Shaping a nanobody against a DUF2203 family protein

The site considered here, on a DUF2203 family protein, poses a mixed chemical problem. Helices that combine hydrophobic and polar side chains lie beside loops and strands bearing prolines, aromatic rings and glutamates. A binder has to cover the nonpolar surface while offering partners to the polar groups it screens from water.

Target sequence: MPQRNPNQQKPRIFTLEEARQLVPWLMEASREAEARVFEIQQKAKDTRGAQTRSQRIIQYWAETVTKLGAEPKQPFTVDFDSGKDYFCWEYPEEDIYFRHDYHLGYAGRYRIEDSE

Starting nanobody sequence: QVQLQESGGGLVQPGGSLRLSCAASGSIGRLISMGWYRQTPGNQRELVATIFGFGLMYYADSLKGRFTISRENAENTVYLQMNSLKPEDTAIYYCKYKVLLRGGGLKTYWGQGTQVTVSS

The predicted pose of the binder on its target:
């Protein structure tokens, strides 16, 4: 029987409601990251330097998402482990509308609600 | 409606180069991002590179340095320059556009895919 390393953190499991409660935070954090990157890119004379500085901002965003227990993907996509698949949010979506199987990734997103 | 047309794939020897392009036509609305993904049989579609409307270019870590994404703003066209190609780069490459429609909805469009084969 394989043992997990006791120092490894398990990913947080979310209900849809719990994940949705984080969206206002994620919207603001992503908006701030986007605004800072935009300013860097607009003012830069050195493309490589601007990309490096921008990547540091994106890394901080990703660390913030990870501290909430969610999984940052490409900027600004966040996956929330539901225990059977992922709820999937991507800035600037106003709520969580999508999910995808563990094995299909972002490209396999489908809408959670089929009616209304 | 938006249509995407990909081109530039094909067969190339290891160490070679290819340039993929993806042109969008129709009513685009406001561009959020455009980029490239790739897929091998039995695996999920993985990110290669994205360029955002706000200027950031983002690359998957494993591909950094060999591939360059760029865009032609006036033409709604995104390019992927692939240099120093390796057999493991063999895949179907898909372009992706994410747009904010005039009516306020976000929409993602995928291209049909173009085959890249790196083989002796």
């Amino acid at each position: 029987m394989p043992q997990r390393n006791p120092n490894q953190q398990k990913p947080r499991i979310f209900t849809l409601e719990e994940a949705r409660q984080l969206v206002p935070w994620l919207m603001e954090a992503s908006r701030e990251a986007e605004a800072r990157v935009f300013e860097i890119q607009q003012k830069a004379k050195d493309t490589r330097g601007a990309q490096t500085r921008s990547q540091r901002i994106i890394q901080y965003w990703a660390e913030t998402v990870t501290k909430l227990g969610a999984e940052p993907k490409q900027p600004f996509t966040v996956d929330f482990d539901s225990g059977k698949d992922y709820f999937c949010w991507e800035y600037p979506e106003e709520d969580i509308y999508f999910r995808h199987d563990y094995h299909l990734g972002y490209a396999g997103r489908y809408r959670i609600e089929d009616s209304e | 409606q938006v249509q995407l047309q990909e081109s530039g794939g094909g067969l190339v020897q290891p160490g070679g180069s290819l340039r993929l392009s993806c042109a969008a036509s129709g009513s685009i609305g406001r561009l959020i991002s455009m980029g490239w993904y790739r897929q091998t049989p039995g695996n999920q579609r993985e990110l290669v590179a994205t360029i955002f409307g706000f200027g950031l270019m983002y690359y998957a870590d494993s591909l950094k340095g060999r591939f360059t994404i760029s865009r032609e703003n006036a033409e709604n066209t995104v390019y992927l320059q692939m240099n120093s190609l390796k057999p493991e780069d063999t895949a179907i490459y898909y372009c992706k556009y994410k747009v904010l429609l005039r009516g306020g909805g976000l929409k993602t469009y995928w291209g049909q895919g173009t085959q890249v084969t790196v083989s002796s």

Every structure and outcome here is predicted, and none is measured. Residues are numbered sequentially along each chain, without an antibody numbering scheme. All swaps are in the binder, and each design is built on the best design so far.

1. Y58H replaces a CDR2 tyrosine that rests against target Gln74 and Pro75. The prediction places it far below the starting design. No reliable bound arrangement emerges, which suggests that the smaller, more polar imidazole cannot stand in for the tyrosine ring.

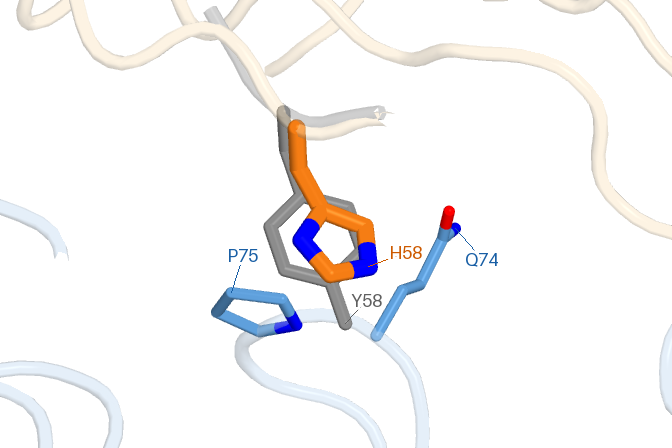
Y58H beside target Gln74 and Pro75, with the old side chain gray, the new one orange and target residues blue. These views use one predicted model apiece and draw its polar contacts as dashes; only those that persist from model to model count as bonds in the text.

2. Y58F/L106V removes the hydroxyl from the same tyrosine and shortens a CDR3 leucine lying on target Pro92 and Glu93. There is reason to expect much weaker binding. The complex cannot be modelled with confidence, and either swap could be responsible.

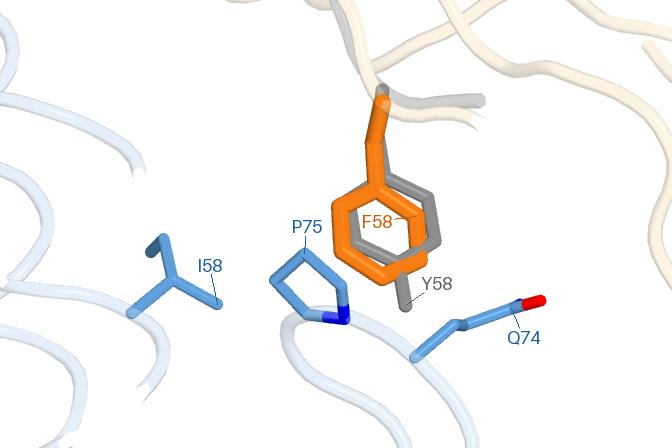
Y58F with target Ile58, Gln74 and Pro75.

3. F54Y/L106H alters a CDR2 phenylalanine touching target Glu34, Val37, Phe38 and Phe76, along with the leucine on target Pro92 and Glu93. This binder is predicted to stick less well than the starting design. Binder Tyr54 keeps the helix contacts but loses target Phe76, while binder His106 only grazes the leucine's partners. Both swaps add polarity, but their costs cannot be separated.

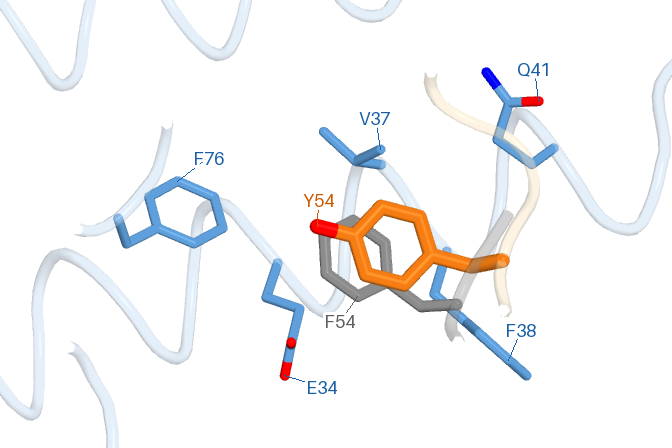
F54Y with target Glu34, Val37, Phe38 and Phe76.

4. K98R exchanges a CDR3 lysine that forms salt bridges with target Glu90 and Glu93, close to target Arg109. In the model it appears to enhance binding, and it is carried forward. Arginine has the same partners, so the contacts do not explain the gain. Its broad guanidinium group may span the two carboxylates more comfortably.

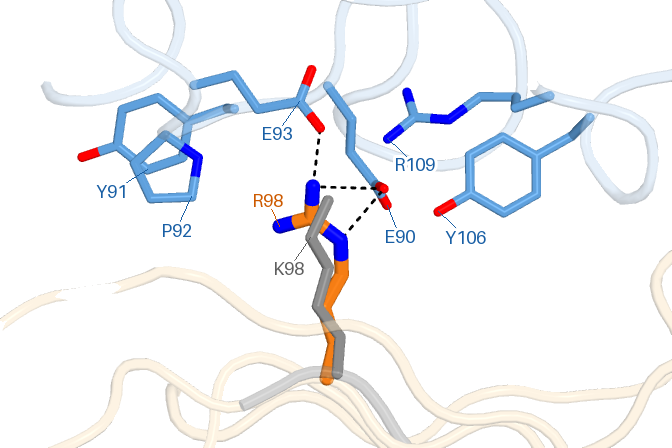
K98R with target Glu90, Glu93 and Arg109.

5. F54L/G55D changes the phenylalanine on the target's Val37 and Phe38 patch, and the adjacent CDR2 glycine, which brushes target Gln41 and Gln51. Predicted binding deteriorates sharply. No dependable pose is found, perhaps because the ring is lost or because a charged side chain enters a tight space.

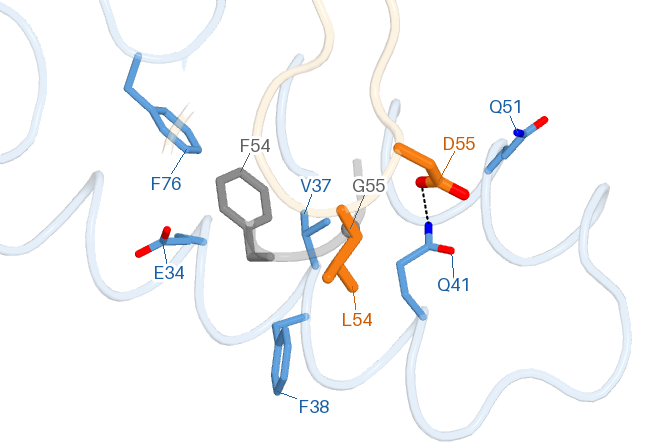
F54L/G55D with target Glu34, Val37, Phe38, Gln41 and Gln51.

6. R98I/L106Y replaces the arginine paired with target Glu90 and Glu93 and the leucine on target Pro92 and Glu93. With the best design so far as the baseline, it greatly lowers computed affinity. The binder has no convincing placement. Depriving two glutamates of a positive partner is a plausible cause, although the bulkier tyrosine may contribute.

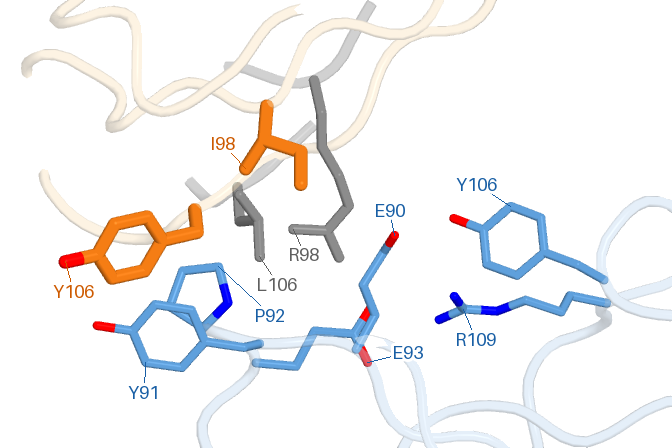
R98I/L106Y with target Glu90, Pro92 and Glu93.

7. F54M/L56T changes two hydrophobic CDR2 residues, the phenylalanine on the target's Val37 and Phe38 patch and a leucine against target Ile58. The calculation puts it far below the best design so far. Its pose is uncertain, and a flexible methionine with a short, polar threonine may cover the helices too poorly.

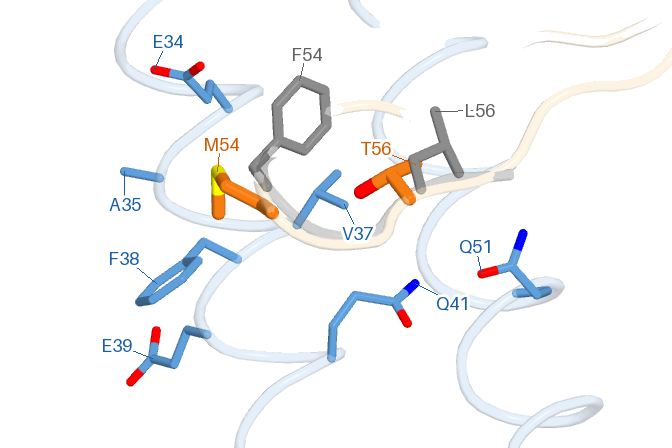
F54M/L56T laid onto the earlier design's pose, with target Glu34, Val37, Phe38 and Gln51.

8. I32L/L106D swaps a CDR1 isoleucine on target Pro92 and the CDR3 leucine on target Pro92 and Glu93. Binding is expected to be neither stronger nor weaker, and the pair is not kept. Binder Leu32 still meets the proline, while binder Asp106 gives up the packing and brings its charge near target Glu93. Binder Arg98 may compensate, since it gains a hydrogen bond to the backbone of target Tyr91 and no longer lies near target Arg109.

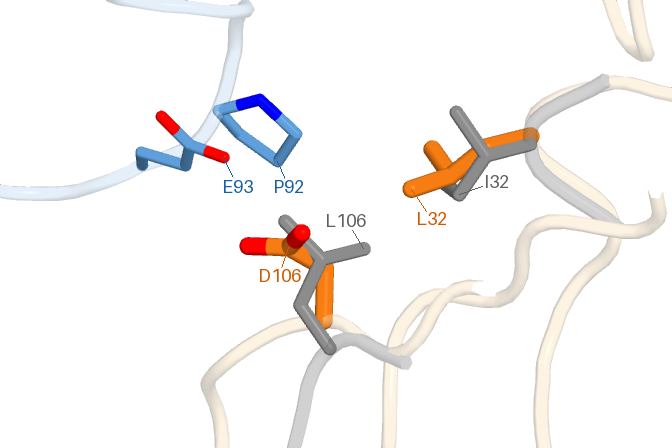
I32L/L106D with target Pro92 and Glu93.

9. F54N/Y58M removes two CDR2 rings, one on the target's Val37 and Phe38 patch and one on target Gln74 and Pro75. This binder is predicted to hold the target far less well than the best design so far. No trustworthy complex results, possibly because two packing surfaces are disturbed at once.

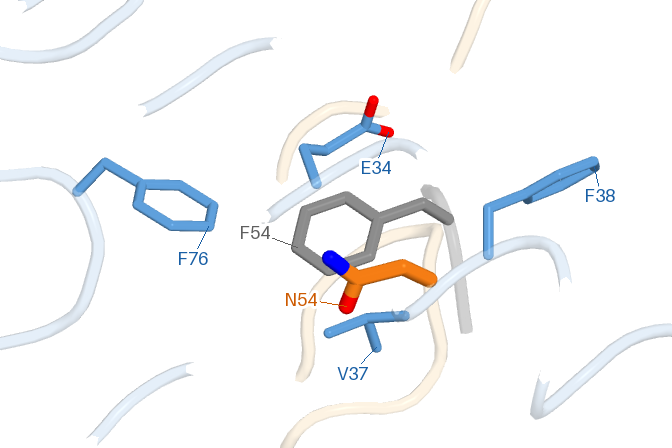
F54N with target Glu34, Val37, Phe38 and Phe76.

10. F54Y/K96Y adds a hydroxyl to that same phenylalanine and replaces a CDR3 lysine that pairs with target Glu90 and hydrogen bonds to target Tyr106. As modelled, it appears to impair binding. Binder Tyr54 again misses target Phe76, and binder Tyr96 merely skims target Gln74. Binder Arg98 takes over the hydrogen bond to target Tyr106, but the lysine's salt bridge is gone, which may account for part of the loss.

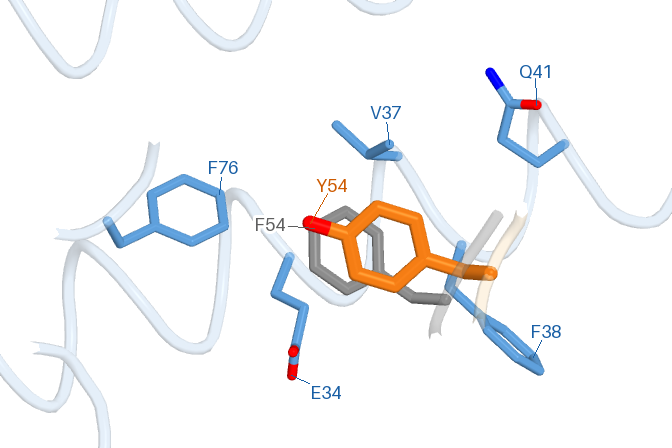
F54Y with target Glu34, Val37, Phe38 and Phe76.

11. L56Y/Y58D replaces the leucine on target Ile58 and the tyrosine on target Gln74 and Pro75. Computed binding falls steeply. Binder Tyr56 spreads over target Gln51, Ser54, Gln55, Ile58 and Pro75, and new hydrogen bonds form elsewhere. However, binder Asp58 hardly reaches the old ring's partners, and binder Tyr37 leaves target Tyr106. Losing the ring at position 58 probably outweighs the added contacts.

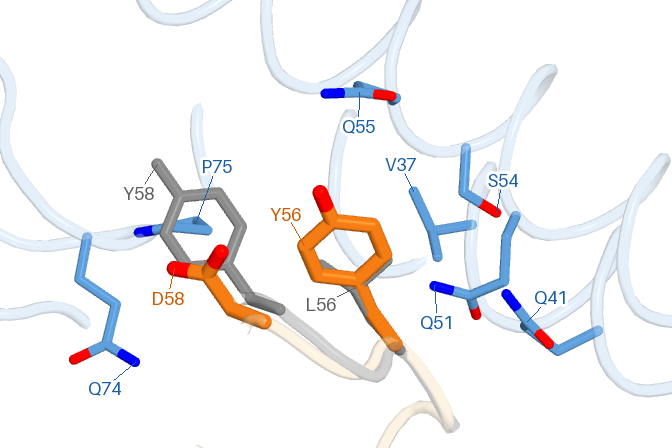
L56Y/Y58D with target Gln51, Ser54, Gln55, Gln74 and Pro75.

12. F54T/L56Y replaces the phenylalanine on target Glu34, Val37, Phe38 and Phe76 and the leucine on target Ile58. Relative to the best design so far, it raises predicted affinity, and both swaps join K98R. Binder Thr54 retains all those partners except Phe76, while binder Tyr56 lies along target Gln51, Ser54, Gln55 and Ile58. Wider coverage of this helical surface, now with binder Tyr58 intact, is a likely reason, though neither swap is tested alone.

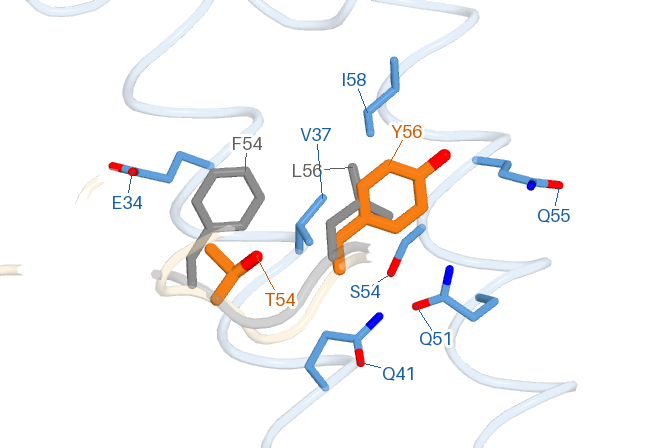
F54T/L56Y with target Glu34, Val37, Gln51, Ser54, Gln55 and Ile58.

13. T108H enlarges a CDR3 threonine in marginal contact with target Tyr106. The prediction ranks it far below the best design so far. The histidine hydrogen bonds to target Glu90 and leans on target Tyr106, but binder Arg98 loses its salt bridge to target Glu93 and binder Thr54 slips off target Val37. The ring may unsettle its neighbours, although these mixed changes do not explain so large a drop.

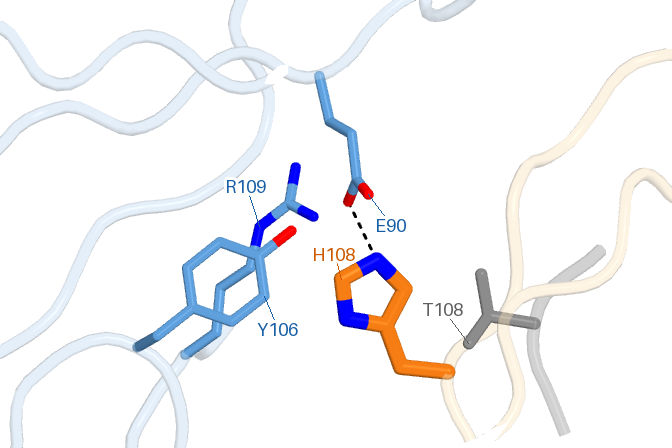
T108H with target Glu90, Tyr106 and Arg109.

14. L106D, now alone, puts a carboxylate in place of the leucine on target Pro92 and Glu93. Binding is expected to stay about the same, and the leucine is retained. The aspartate touches both residues despite sharing the glutamate's charge. Binder Arg98 trades its salt bridge with target Glu93 for a hydrogen bond to the backbone of target Tyr91 and moves clear of target Arg109, so gains and losses may cancel.

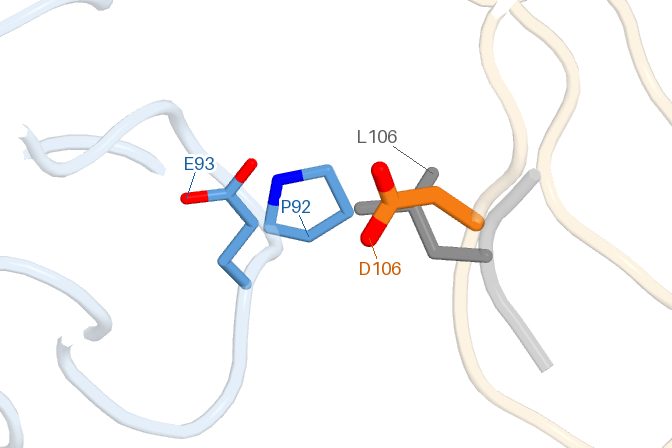
L106D with target Pro92 and Glu93.

15. G55M gives a long side chain to the glycine that lightly contacts target Gln41 and Gln51. The resulting binder is predicted to stick far worse than the best design so far. It finds no well-defined position, suggesting that the loop needs either the small size of glycine or its unusual backbone freedom.

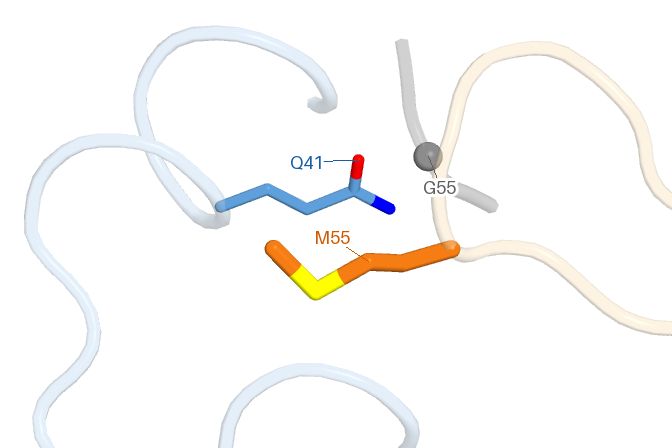
G55M with target Gln41.

16. S33N/F52L changes a CDR1 serine with no lasting target contact and a CDR2 phenylalanine on target Pro75. The modelled pair appears to strengthen binding, and both swaps are carried forward. Binder Asn33 hydrogen bonds to target Glu90, and binder Leu52 fits against target Pro75 and Phe76. Binder Gln44, Tyr56 and Trp110 also gain contacts with target His103, Pro75 and Ala107, respectively. The whole binder may seat more closely, though the credit cannot be divided between the swaps.

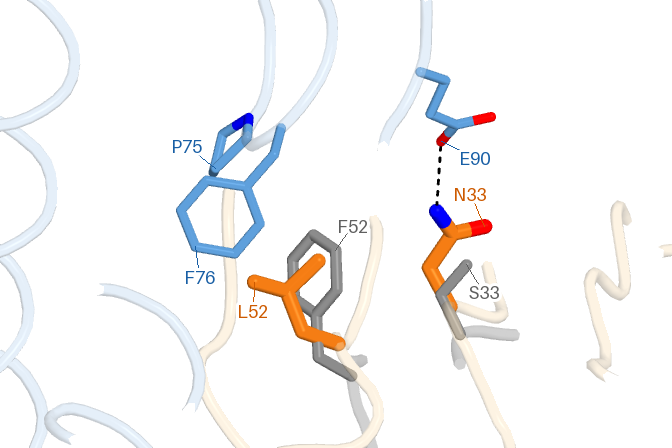
S33N/F52L with target Pro75, Phe76 and Glu90.

17. Y58F/R98E trims the tyrosine on target Gln74 and Pro75 and reverses the charge of the arginine bridging target Glu90 and Glu93. Predicted binding deteriorates greatly. Binder Phe58 preserves the ring contacts, whereas binder Glu98 loses both salt bridges and sits near target Glu90, although it hydrogen bonds to target Tyr106. Charge reversal is the likelier cause, but a cost from the missing hydroxyl cannot be excluded.

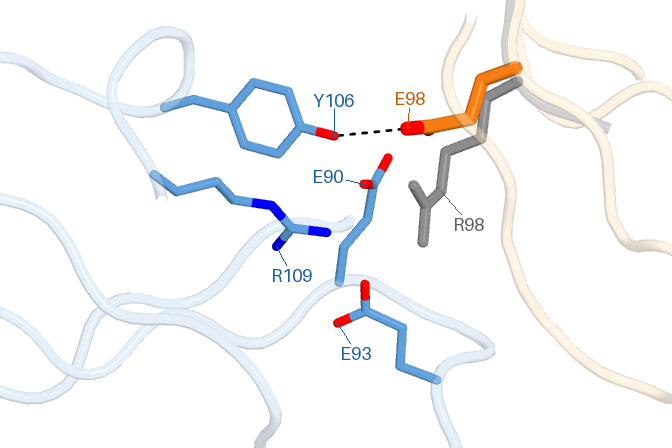
R98E with target Glu90, Glu93, Tyr106 and Arg109.

18. G55R/Y58K puts positive charges in place of the glycine near target Gln41 and Gln51 and the tyrosine on target Gln74 and Pro75. Against the best design so far, it lowers expected affinity by a wide margin. The binding mode is unresolved, but the result fits the earlier single swaps at both positions, and these neutral target residues offer no countercharge.

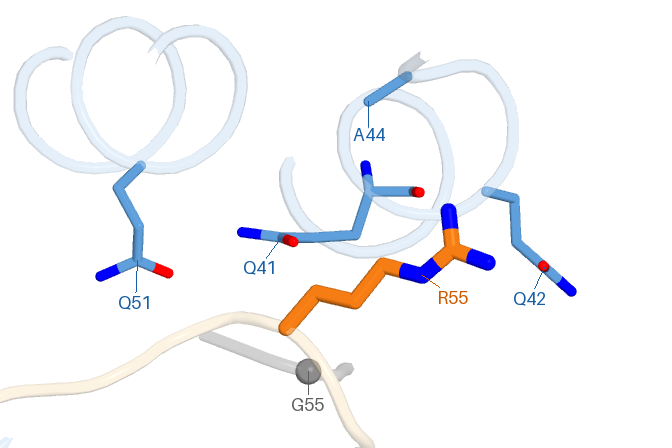
G55R laid onto the earlier design's pose, with target Gln41, Gln42, Ala44 and Gln51.

19. Y56W/Y58L replaces one tyrosine lying along the target's Gln51 to Ile58 stretch and Pro75, and another on target Gln74 and Pro75. The calculation places it far below the best design so far. No reliable structure is available to explain this. Tryptophan may be too bulky, or leucine may be a poor substitute for a flat ring.

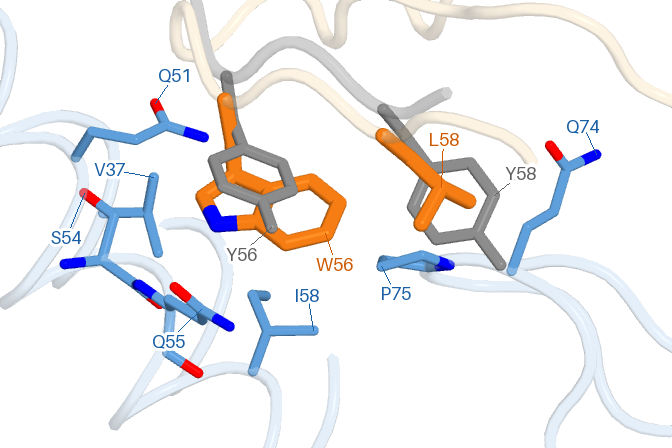
Y56W/Y58L with target Gln51, Ser54, Gln55, Ile58, Gln74 and Pro75.

The best design overall is design 16, which carries S33N/F52L/F54T/L56Y/K98R and is predicted to bind far better than the starting nanobody, with a confidently modelled interface.

Final sequence: QVQLQESGGGLVQPGGSLRLSCAASGSIGRLINMGWYRQTPGNQRELVATILGTGYMYYADSLKGRFTISRENAENTVYLQMNSLKPEDTAIYYCKYRVLLRGGGLKTYWGQGTQVTVSS

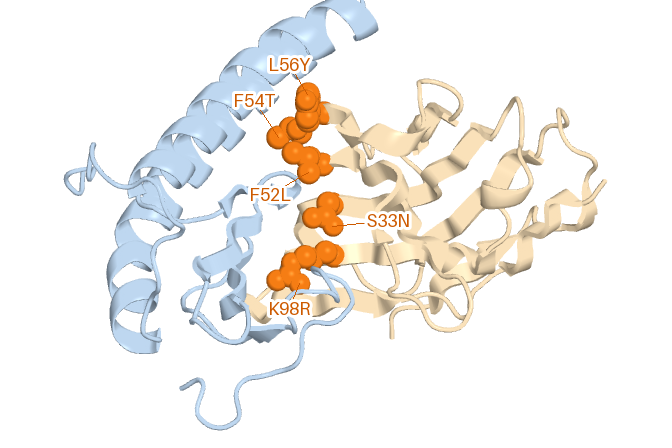
The whole final complex, with the target pale blue, the binder pale orange and side chains that differ from the start as orange spheres.

At the target's acidic patch, the predictions favor positive charge and hydrogen bond donors. Binder Lys96 and Asn33 meet target Glu90, and binder Arg98, preferred to lysine, bridges target Glu90 and Glu93. Binder Arg30 adds a separate salt bridge to target Glu34. The binder's framework residues Tyr37, Gln44, Arg45, Leu47 and Trp110 cover target Gln74 and the His103 to Ala107 loop, although no swap tests them.

In the binder's CDR2, the predictions favor Tyr58 against target Gln74 and Pro75, with glycine at position 55. They also support binder Leu52 on target Pro75 and Phe76, and a compact Thr54 with a broad Tyr56 along the target's helices, though these are assessed only in paired swaps. Binder position 106 is more tolerant, accepting aspartate as well as leucine. The changes to avoid in the binder are replacing Tyr58, adding a side chain at 55, removing positive charge at 96 or 98, and placing histidine at 108.